# Designing an antibody Fv against a Eubacteriales site-specific integrase

This site on a site-specific integrase from Eubacteriales mixes hydrophobic side chains with charges of both signs, spread over helices and an adjoining loop. A binder has to cover the nonpolar surface while finding partners for the polar groups it takes out of water.

Target sequence: MQLLNEYIEYIKSIRKLTENTVSSYFIDIKKYLTYIENKSINLFESTENDIISYIIELEKNNVSTATISRSISSIKSFYEYLFLNRYIESNISKNIKKPKIEKKRNRYFKFKRNRGFTRFS

Starting Fv: VH: EVQLVQSGAEVKKPGESLKISCKGSGYAFTDYVIGWVRQMPGKGLEWMGDINPKRLKIYYSEKFKVQVTISADKSISTAYLQWSSLKASDTAMYYCARIKNDESNAMDYWGQGTLVTVSS VL: DIVMTQTPLSLSVTPGQPASISCRSSQSLLSSEGNNRLHWYLQKPGQSPQLLIYEASNRFEGVPDRFSGSGSGTDFTLKISRVEAEDVGVYYCMQTVQIPFTFGQGTKVEIK

This is the structural model for those sequences.
Amino acid sequence: MQLLNEYIEYIKSIRKLTENTVSSYFIDIKKYLTYIENKSINLFESTENDIISYIIELEKNNVSTATISRSISSIKSFYEYLFLNRYIESNISKNIKKPKIEKKRNRYFKFKRNRGFTRFS
Amino acid sequence: EVQLVQSGAEVKKPGESLKISCKGSGYAFTDYVIGWVRQMPGKGLEWMGDINPKRLKIYYSEKFKVQVTISADKSISTAYLQWSSLKASDTAMYYCARIKNDESNAMDYWGQGTLVTVSS
Amino acid sequence: DIVMTQTPLSLSVTPGQPASISCRSSQSLLSSEGNNRLHWYLQKPGQSPQLLIYEASNRFEGVPDRFSGSGSGTDFTLKISRVEAEDVGVYYCMQTVQIPFTFGQGTKVEIK
């Protein structure tokens, strides 16, 4: 929690991100750190695969593509902070790709654009 | 004004120990990483390692990991580079540099250098 | 380790003429946030290195505007629009995208 507070101060004061972005990143990183703790993973020895496993878990729990994309952004920002402060020797999240963000009504729900359905699920 | 002042030139014999210093002033010392750079005579620049003096986190280039010790004393705003047993091949100019904490990791201010000469 | 390759290694320039130095990296120097972790230094004869350009294209404070940097990813260029006598020295590129940080071999610039 102390490290998370240091990171939040960094993105406020040095990066000068908006209050809404700072609040969103706090939530995202807190959830990620909880996941890391529950897996008994040392954050400073974490790997790209540990991050990918977290993203897969978000997908399995039906987290939206937009929220997953934001979580990846915040995780990359957090690992850059760890690198800049010498907790780690490189940003291990650098090559993680965001999922393609699709419009919400394009997923299961083509109902209003293609008049081929009267109702759907 | 940001300054990094290094200890003076050293003439040593093989097998002797040595600790050289880099004192920072004109800024909040613990808010910046301090790096060490070697320049052998007539050669280019080599990053040796650096230290975050707030957290005492140290990273070494693999080449230098067993050759030197990097340390800091934040109460006197000073970083150190240290050998337990010098070799003739340690003859070089050694620079300290402050690393920007603004996302770039650039070395923005450099010490004047410490010439270390090791000869039998 | 990221290998940094400078060309040319030596350059003789008539005063007032332009000079151009290339730096190529073995891996992308882009951070996760899209910034190039590539910096240029000048070491004048008998002096410490000094920062000229950080993050590929930003002039450090006090650096004359005849110095400019460009490029992205793996290919970078330092340009001096009109070389002056005080620009003599060895120019280095440096990556800071990952530890160990690595320098190019240096480019020695001399006046004809």

All structures and binding effects described here come from computation, not experiment. H: and L: mark the binder's heavy and light chains, and unprefixed residues belong to the target. Numbering is sequential along each chain. Each mutant is made from, and compared with, the incumbent, the best design so far.

## Arg86 and the neighbouring helices

In H:N105D + L:Q98G, the outgoing H:Asn105 hydrogen-bonds to Arg86, while L:Gln98 only grazes Phe83, Glu89 and Ser90. If you make these changes, predicted binding goes down sharply. No reliable complex emerges, although an aspartate might seem a natural partner for arginine. Either change could be responsible.

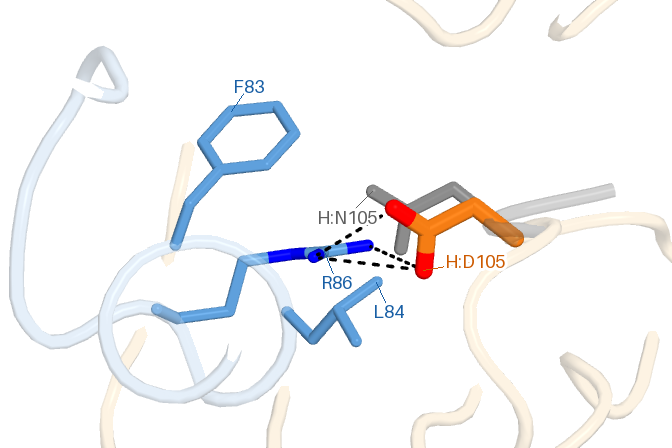
H:N105D beside Phe83, Leu84 and Arg86, with the old side chain gray, the new one orange and target residues blue. Only one of the repeated predictions is pictured each time, with dashes for its possible hydrogen bonds; the text follows the consensus of the predictions, so the two can differ.

L:S31T + L:F101Y alters a serine at the edge of Glu80 and a phenylalanine resting against Phe83 and Arg86. With this pair applied, binding is expected to be greatly reduced. L:Thr31 still skims Glu80, and L:Tyr101 keeps Phe83 and hydrogen-bonds to Arg86. Elsewhere L:Ser32 loses its bond to Asn91 and L:Ile99 its packing against Glu89. The heavy chain gains contacts, however, so the size of the drop is not well explained.

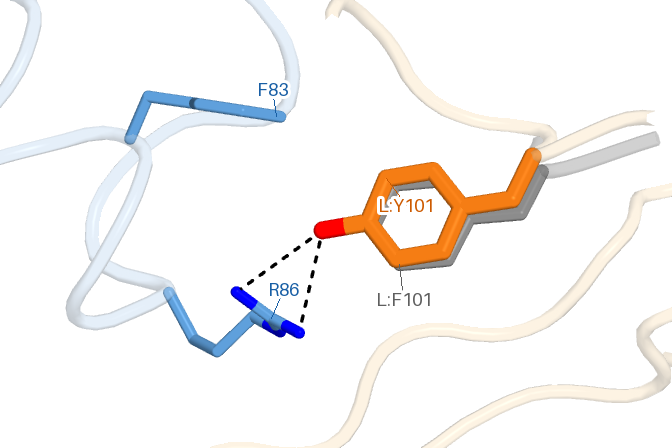
L:F101Y beside Phe83 and Arg86.

H:K57E + H:N105W replaces a lysine lying against Arg86 and Tyr87, along with the asparagine bonded to Arg86. Swapped into the incumbent, the pair severely impairs modelled binding. The Fv cannot be placed with confidence. The bulky indole or the charge reversal may disturb the fit around Arg86.

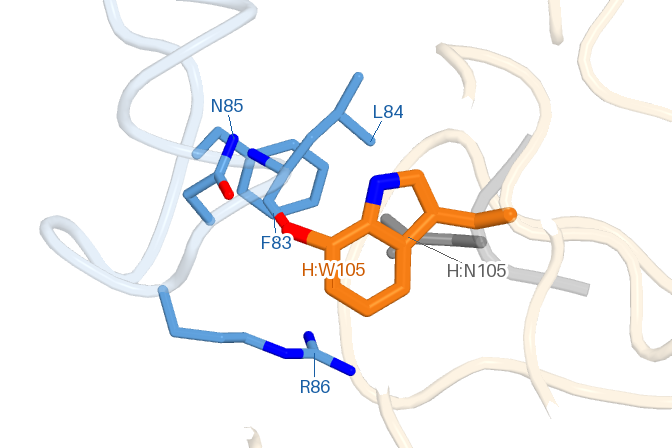
H:N105W with Phe83, Leu84, Asn85 and Arg86.

In H:N101D + L:R37A, the original asparagine brushes Tyr10 and Ile14, and the arginine forms a salt bridge with Glu80. Make both changes and computed binding falls steeply, leaving no dependable model of the complex. Alanine gives up the bridge and offers little surface in return, a plausible cost, though the new aspartate may also contribute.

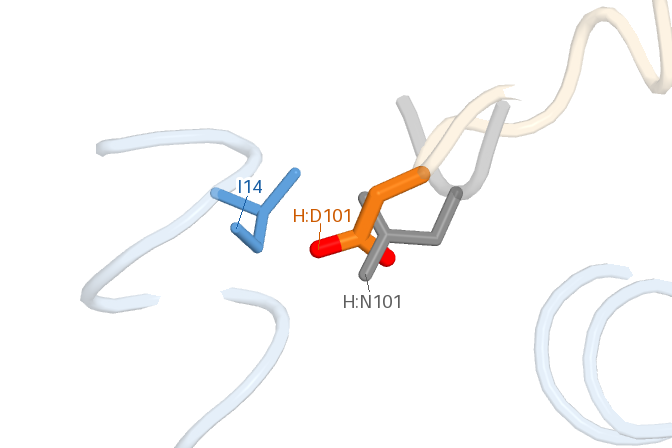
H:N101D near Ile14, with the mutant laid onto the incumbent's pose.

## The loop from Arg86 to Lys94

H:N105Y + L:I99H again replaces the asparagine at Arg86, now with an isoleucine that contacts Phe83 and Glu89 and bonds to the latter backbone to backbone. With these applied, predicted binding is much reduced. The binding mode becomes uncertain. A ring may fit poorly at H:105, or histidine may be too polar beside Phe83.

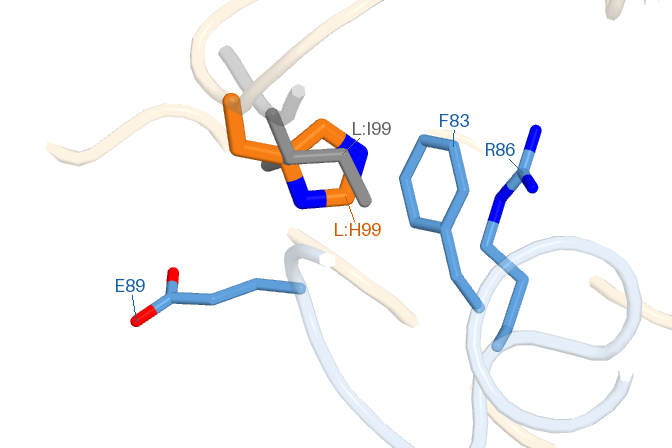
L:I99H overlaid on the incumbent's pose, near Phe83, Arg86 and Glu89.

L:S28M + L:V97K changes a serine with a backbone hydrogen bond to Lys94 and a valine in faint contact with Phe83 and Lys94. In the incumbent, this pair strongly impairs computed binding. L:Met28 finds no lasting partner, L:Lys97 puts a positive charge near Lys94, and L:Ile99 loses its backbone bond to Glu89. Repulsion and the lost bonds probably both matter.

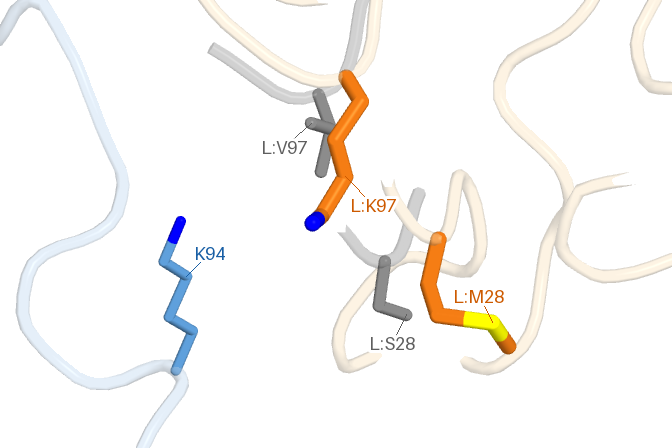
L:V97K and L:S28M near Lys94.

L:V97G + L:F101P removes that same valine and the ring that meets Phe83 and Arg86. If you make these changes, predicted binding stays about level, and the incumbent is kept. Both new residues make only slight contact, and hydrogen bonds to Tyr87 and Lys94 disappear. Meanwhile H:Asn105 engages Leu84 and L:Ile99 reaches Arg86, so neighbours may be compensating.

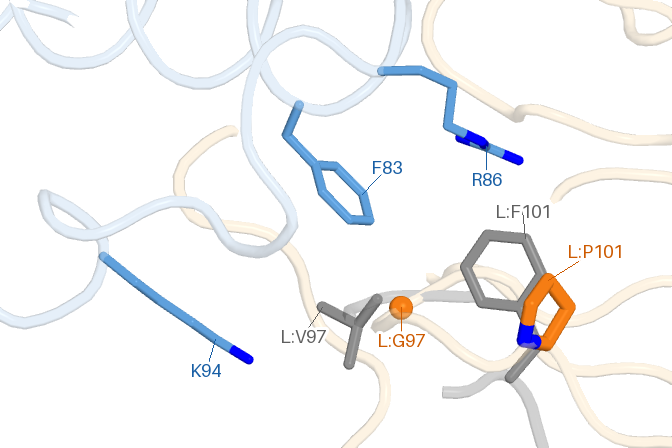
L:F101P and L:V97G with Phe83, Arg86 and Lys94.

## The helix face at Glu80, Phe83 and Leu84

H:N101R + H:N105E puts charges in place of the asparagine near Tyr10 and Ile14 and the one bonded to Arg86. With both applied, binding is predicted to be reduced. H:Glu105 lies against Leu84 and forms a salt bridge with Arg86, H:Arg101 only skims the surface, and L:Ser32 leaves Lys76. The bridge may not repay the cost of stripping water from the new charges.

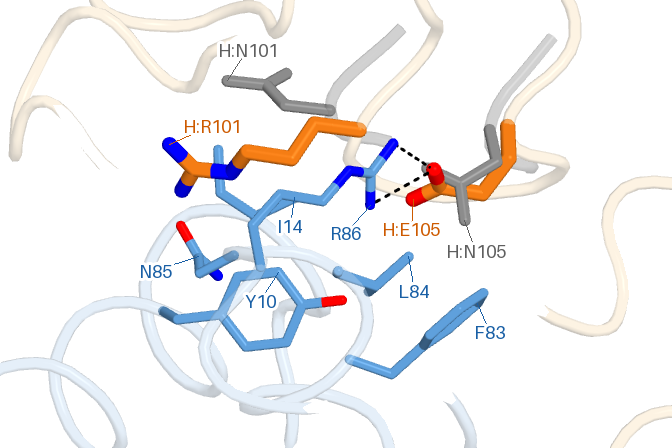
H:N105E and H:N101R with Tyr10, Ile14 and the stretch from Phe83 to Arg86.

L:L30V + L:R37W exchanges a leucine that grazes Lys94 and the arginine paired with Glu80. Swapped in, these changes boost predicted binding, and the mutant becomes the incumbent. L:Trp37 spreads across Glu80, Phe83 and Leu84, while L:Val30 has no persistent contact. H:Tyr59 trades its bond to the Tyr87 backbone for bonds to those of Arg86 and Ile88, H:Asp102 gains a backbone bond to Tyr10, and H:Glu103 loses its bridge to Arg15. Covering the hydrophobic patch, which alanine at L:37 could not do, likely outweighs the lost ion pairs, although neither change is tested alone.

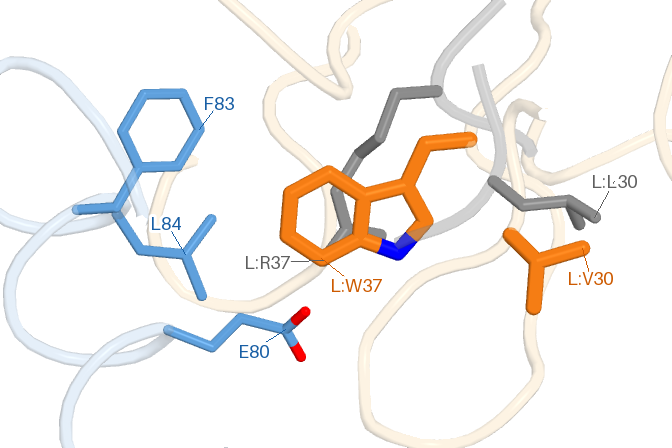
L:R37W and L:L30V with Glu80, Phe83 and Leu84.

## Lys94 and the loop backbone

L:V97E alone replaces a valine that now sits against Lys94. If you make this change, computed binding goes down. L:Glu97 keeps the contact and adds a salt bridge, but the bonds from H:Tyr59 to Ile88 and H:Asp102 to Tyr10 are lost. An ion pair here may be worth too little to offset that rearrangement. Mutants with either charge at L:97 thus fare worse.

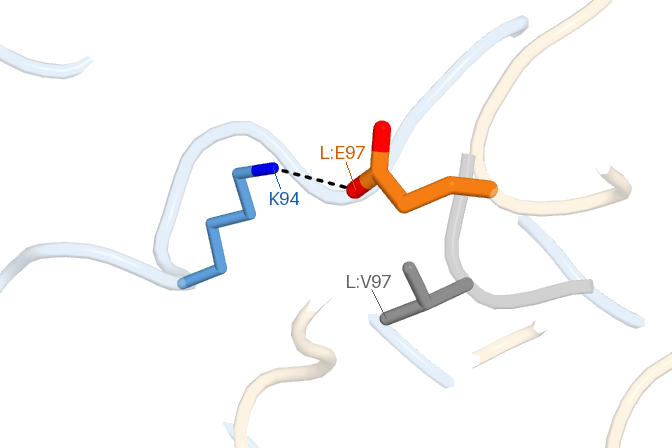
L:V97E beside Lys94.

In H:Y59Q + L:F101W, the tyrosine lies along Arg86, Ile88 and Glu89 and hydrogen-bonds to their backbone, while the phenylalanine now only brushes Phe83 and Arg86. With the pair applied, modelled binding is reduced. Both new side chains contact Arg86, but H:Gln59 makes none of the backbone bonds, and H:Asn52 loses its bond to Asn85. Flexible glutamine is probably a poor substitute for a ring that spans the loop, though the tryptophan may share the blame.

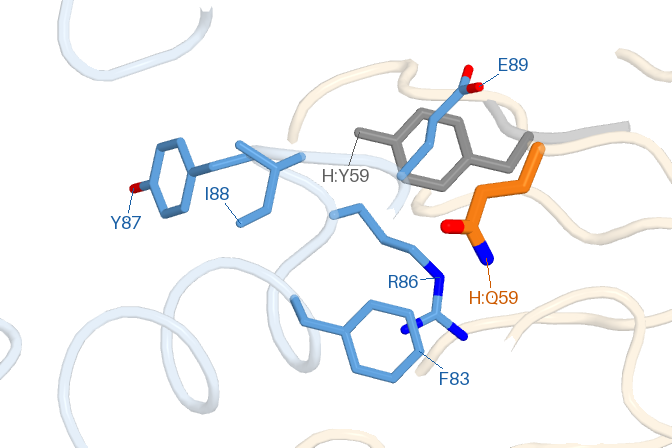
H:Y59Q with Phe83 and the loop from Arg86 to Glu89.

## The polar rim at Lys76 and Glu80

H:V33E + L:S32W changes a valine resting on Arg86 and a serine that fits against Lys76 and hydrogen-bonds to Glu80. Placed in the incumbent, the pair badly impairs predicted binding. No trustworthy pose results. Tryptophan may be too large for the serine's niche, and H:Glu33 may crowd negative charge next to H:Asp50, which already pairs with Arg86.

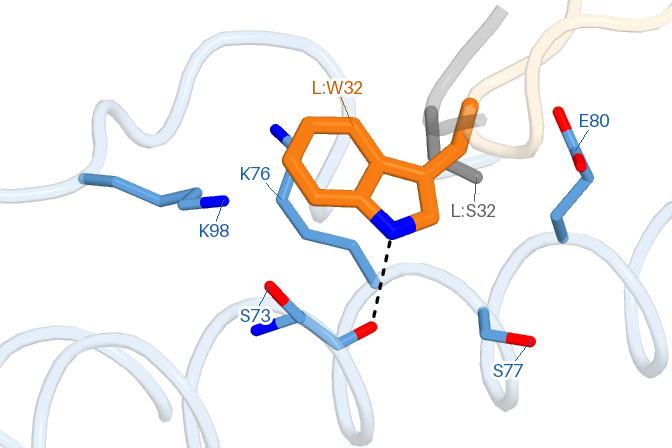
L:S32W among Ser73, Lys76, Ser77, Glu80 and Lys98.

H:A106R + L:E33S replaces an alanine with no regular target contact and a glutamate that bridges to Arg15 but also sits near Glu80. Make these changes and predicted binding goes up, so both carry forward. H:Arg106 does not engage the target, L:Ser33 lightly meets Glu80, and L:Ser32 gains a bond to the Lys76 backbone. Relief of repulsion between the acids is the likely reason, although an indirect effect of the arginine remains possible.

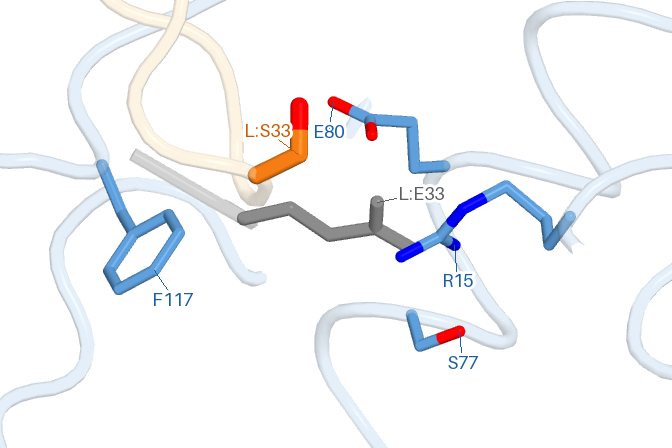
L:E33S with Arg15, Ser77, Glu80 and Phe117.

## The heavy-chain loops facing Asn85 and Arg86

In H:N52G + L:L29H, the asparagine leans on Arg86 and the leucine has no stable contact with the target. With these applied, binding is expected to be greatly reduced. Neither new residue holds the target, and the Fv moves. L:Ser32 loses contacts with Lys76 and Glu80, while H:Arg55 bonds to the Arg86 backbone and L:Gln98 to Lys94. Either change may unsettle the shape of its own loop.

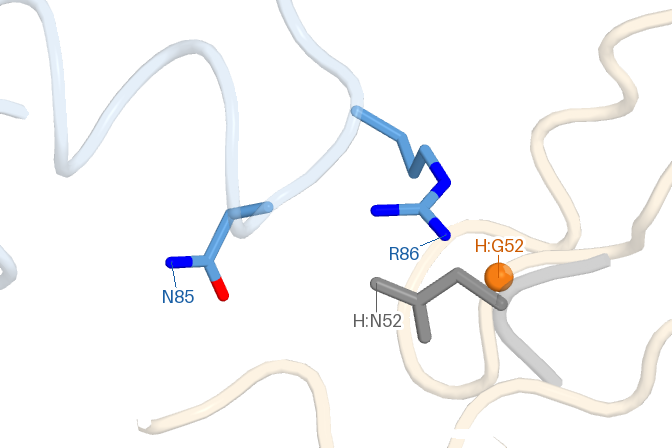
H:N52G beside Asn85 and Arg86.

H:K100N replaces a CDR-H3 lysine that makes no sustained contact with the target. Swapped into the incumbent, the change boosts computed binding and is kept. H:Asn100 also stays off the target, but the Fv repositions and H:Arg55 bonds to the Arg86 backbone. The previous mutant gains that bond too, so the contacts do not settle the cause. Loop shape or lower positive charge may be involved.

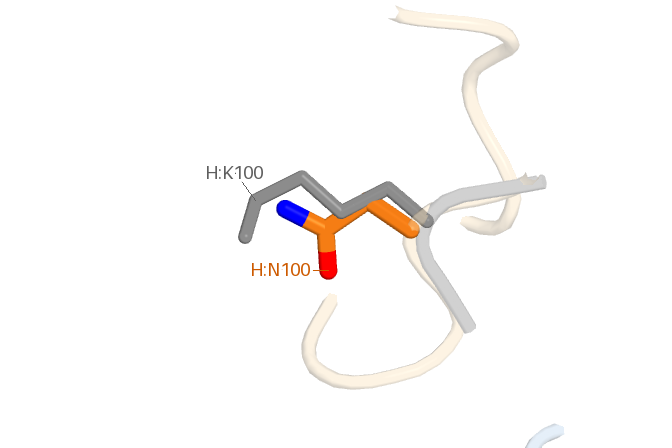
H:K100N, with no target residue near enough to draw.

## The assembled interface

The best design carries H:K100N + H:A106R + L:L30V + L:E33S + L:R37W. It is predicted to bind far better than the starting Fv, with a confidently modelled interface.

Final Fv: VH: EVQLVQSGAEVKKPGESLKISCKGSGYAFTDYVIGWVRQMPGKGLEWMGDINPKRLKIYYSEKFKVQVTISADKSISTAYLQWSSLKASDTAMYYCARINNDESNRMDYWGQGTLVTVSS VL: DIVMTQTPLSLSVTPGQPASISCRSSQSLVSSSGNNWLHWYLQKPGQSPQLLIYEASNRFEGVPDRFSGSGSGTDFTLKISRVEAEDVGVYYCMQTVQIPFTFGQGTKVEIK

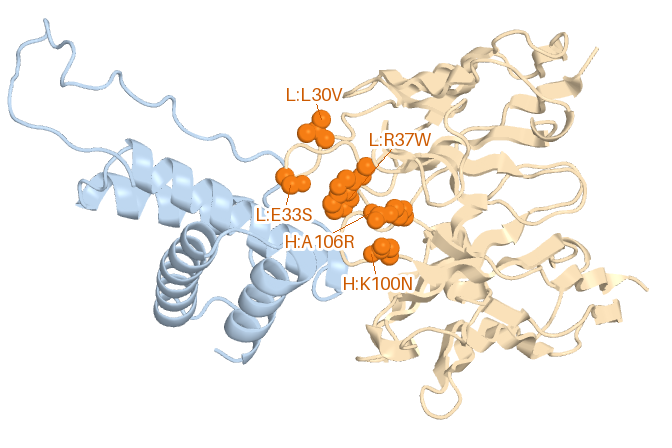
The final complex, with the target pale blue, the binder pale orange and the side chains that differ from the start as orange spheres.

## What the site asks of a binder

The predictions favor surrounding Arg86 with an acid at H:Asp50, a neutral hydrogen-bonding partner at H:Asn105, and packing from H:Val33, H:Asn52 and H:Lys57. A tyrosine at H:59 follows the loop backbone, with H:Arg55 alongside at Tyr87. On the light chain, they favor a large aromatic at L:37 over Phe83 and Leu84, aliphatic residues at L:97 and L:99, and small, neutral polar residues at L:31 to L:33 near Glu80.

They argue against like charges beside Glu80 or Lys94, bulky rings at H:105 or L:32, and removing the side chain at H:52, though these lessons rest on paired changes. Salt bridges alone are a poor guide: the mutants that add one at H:105 or L:97 lose predicted binding, while improved mutants give them up at L:37 and L:33.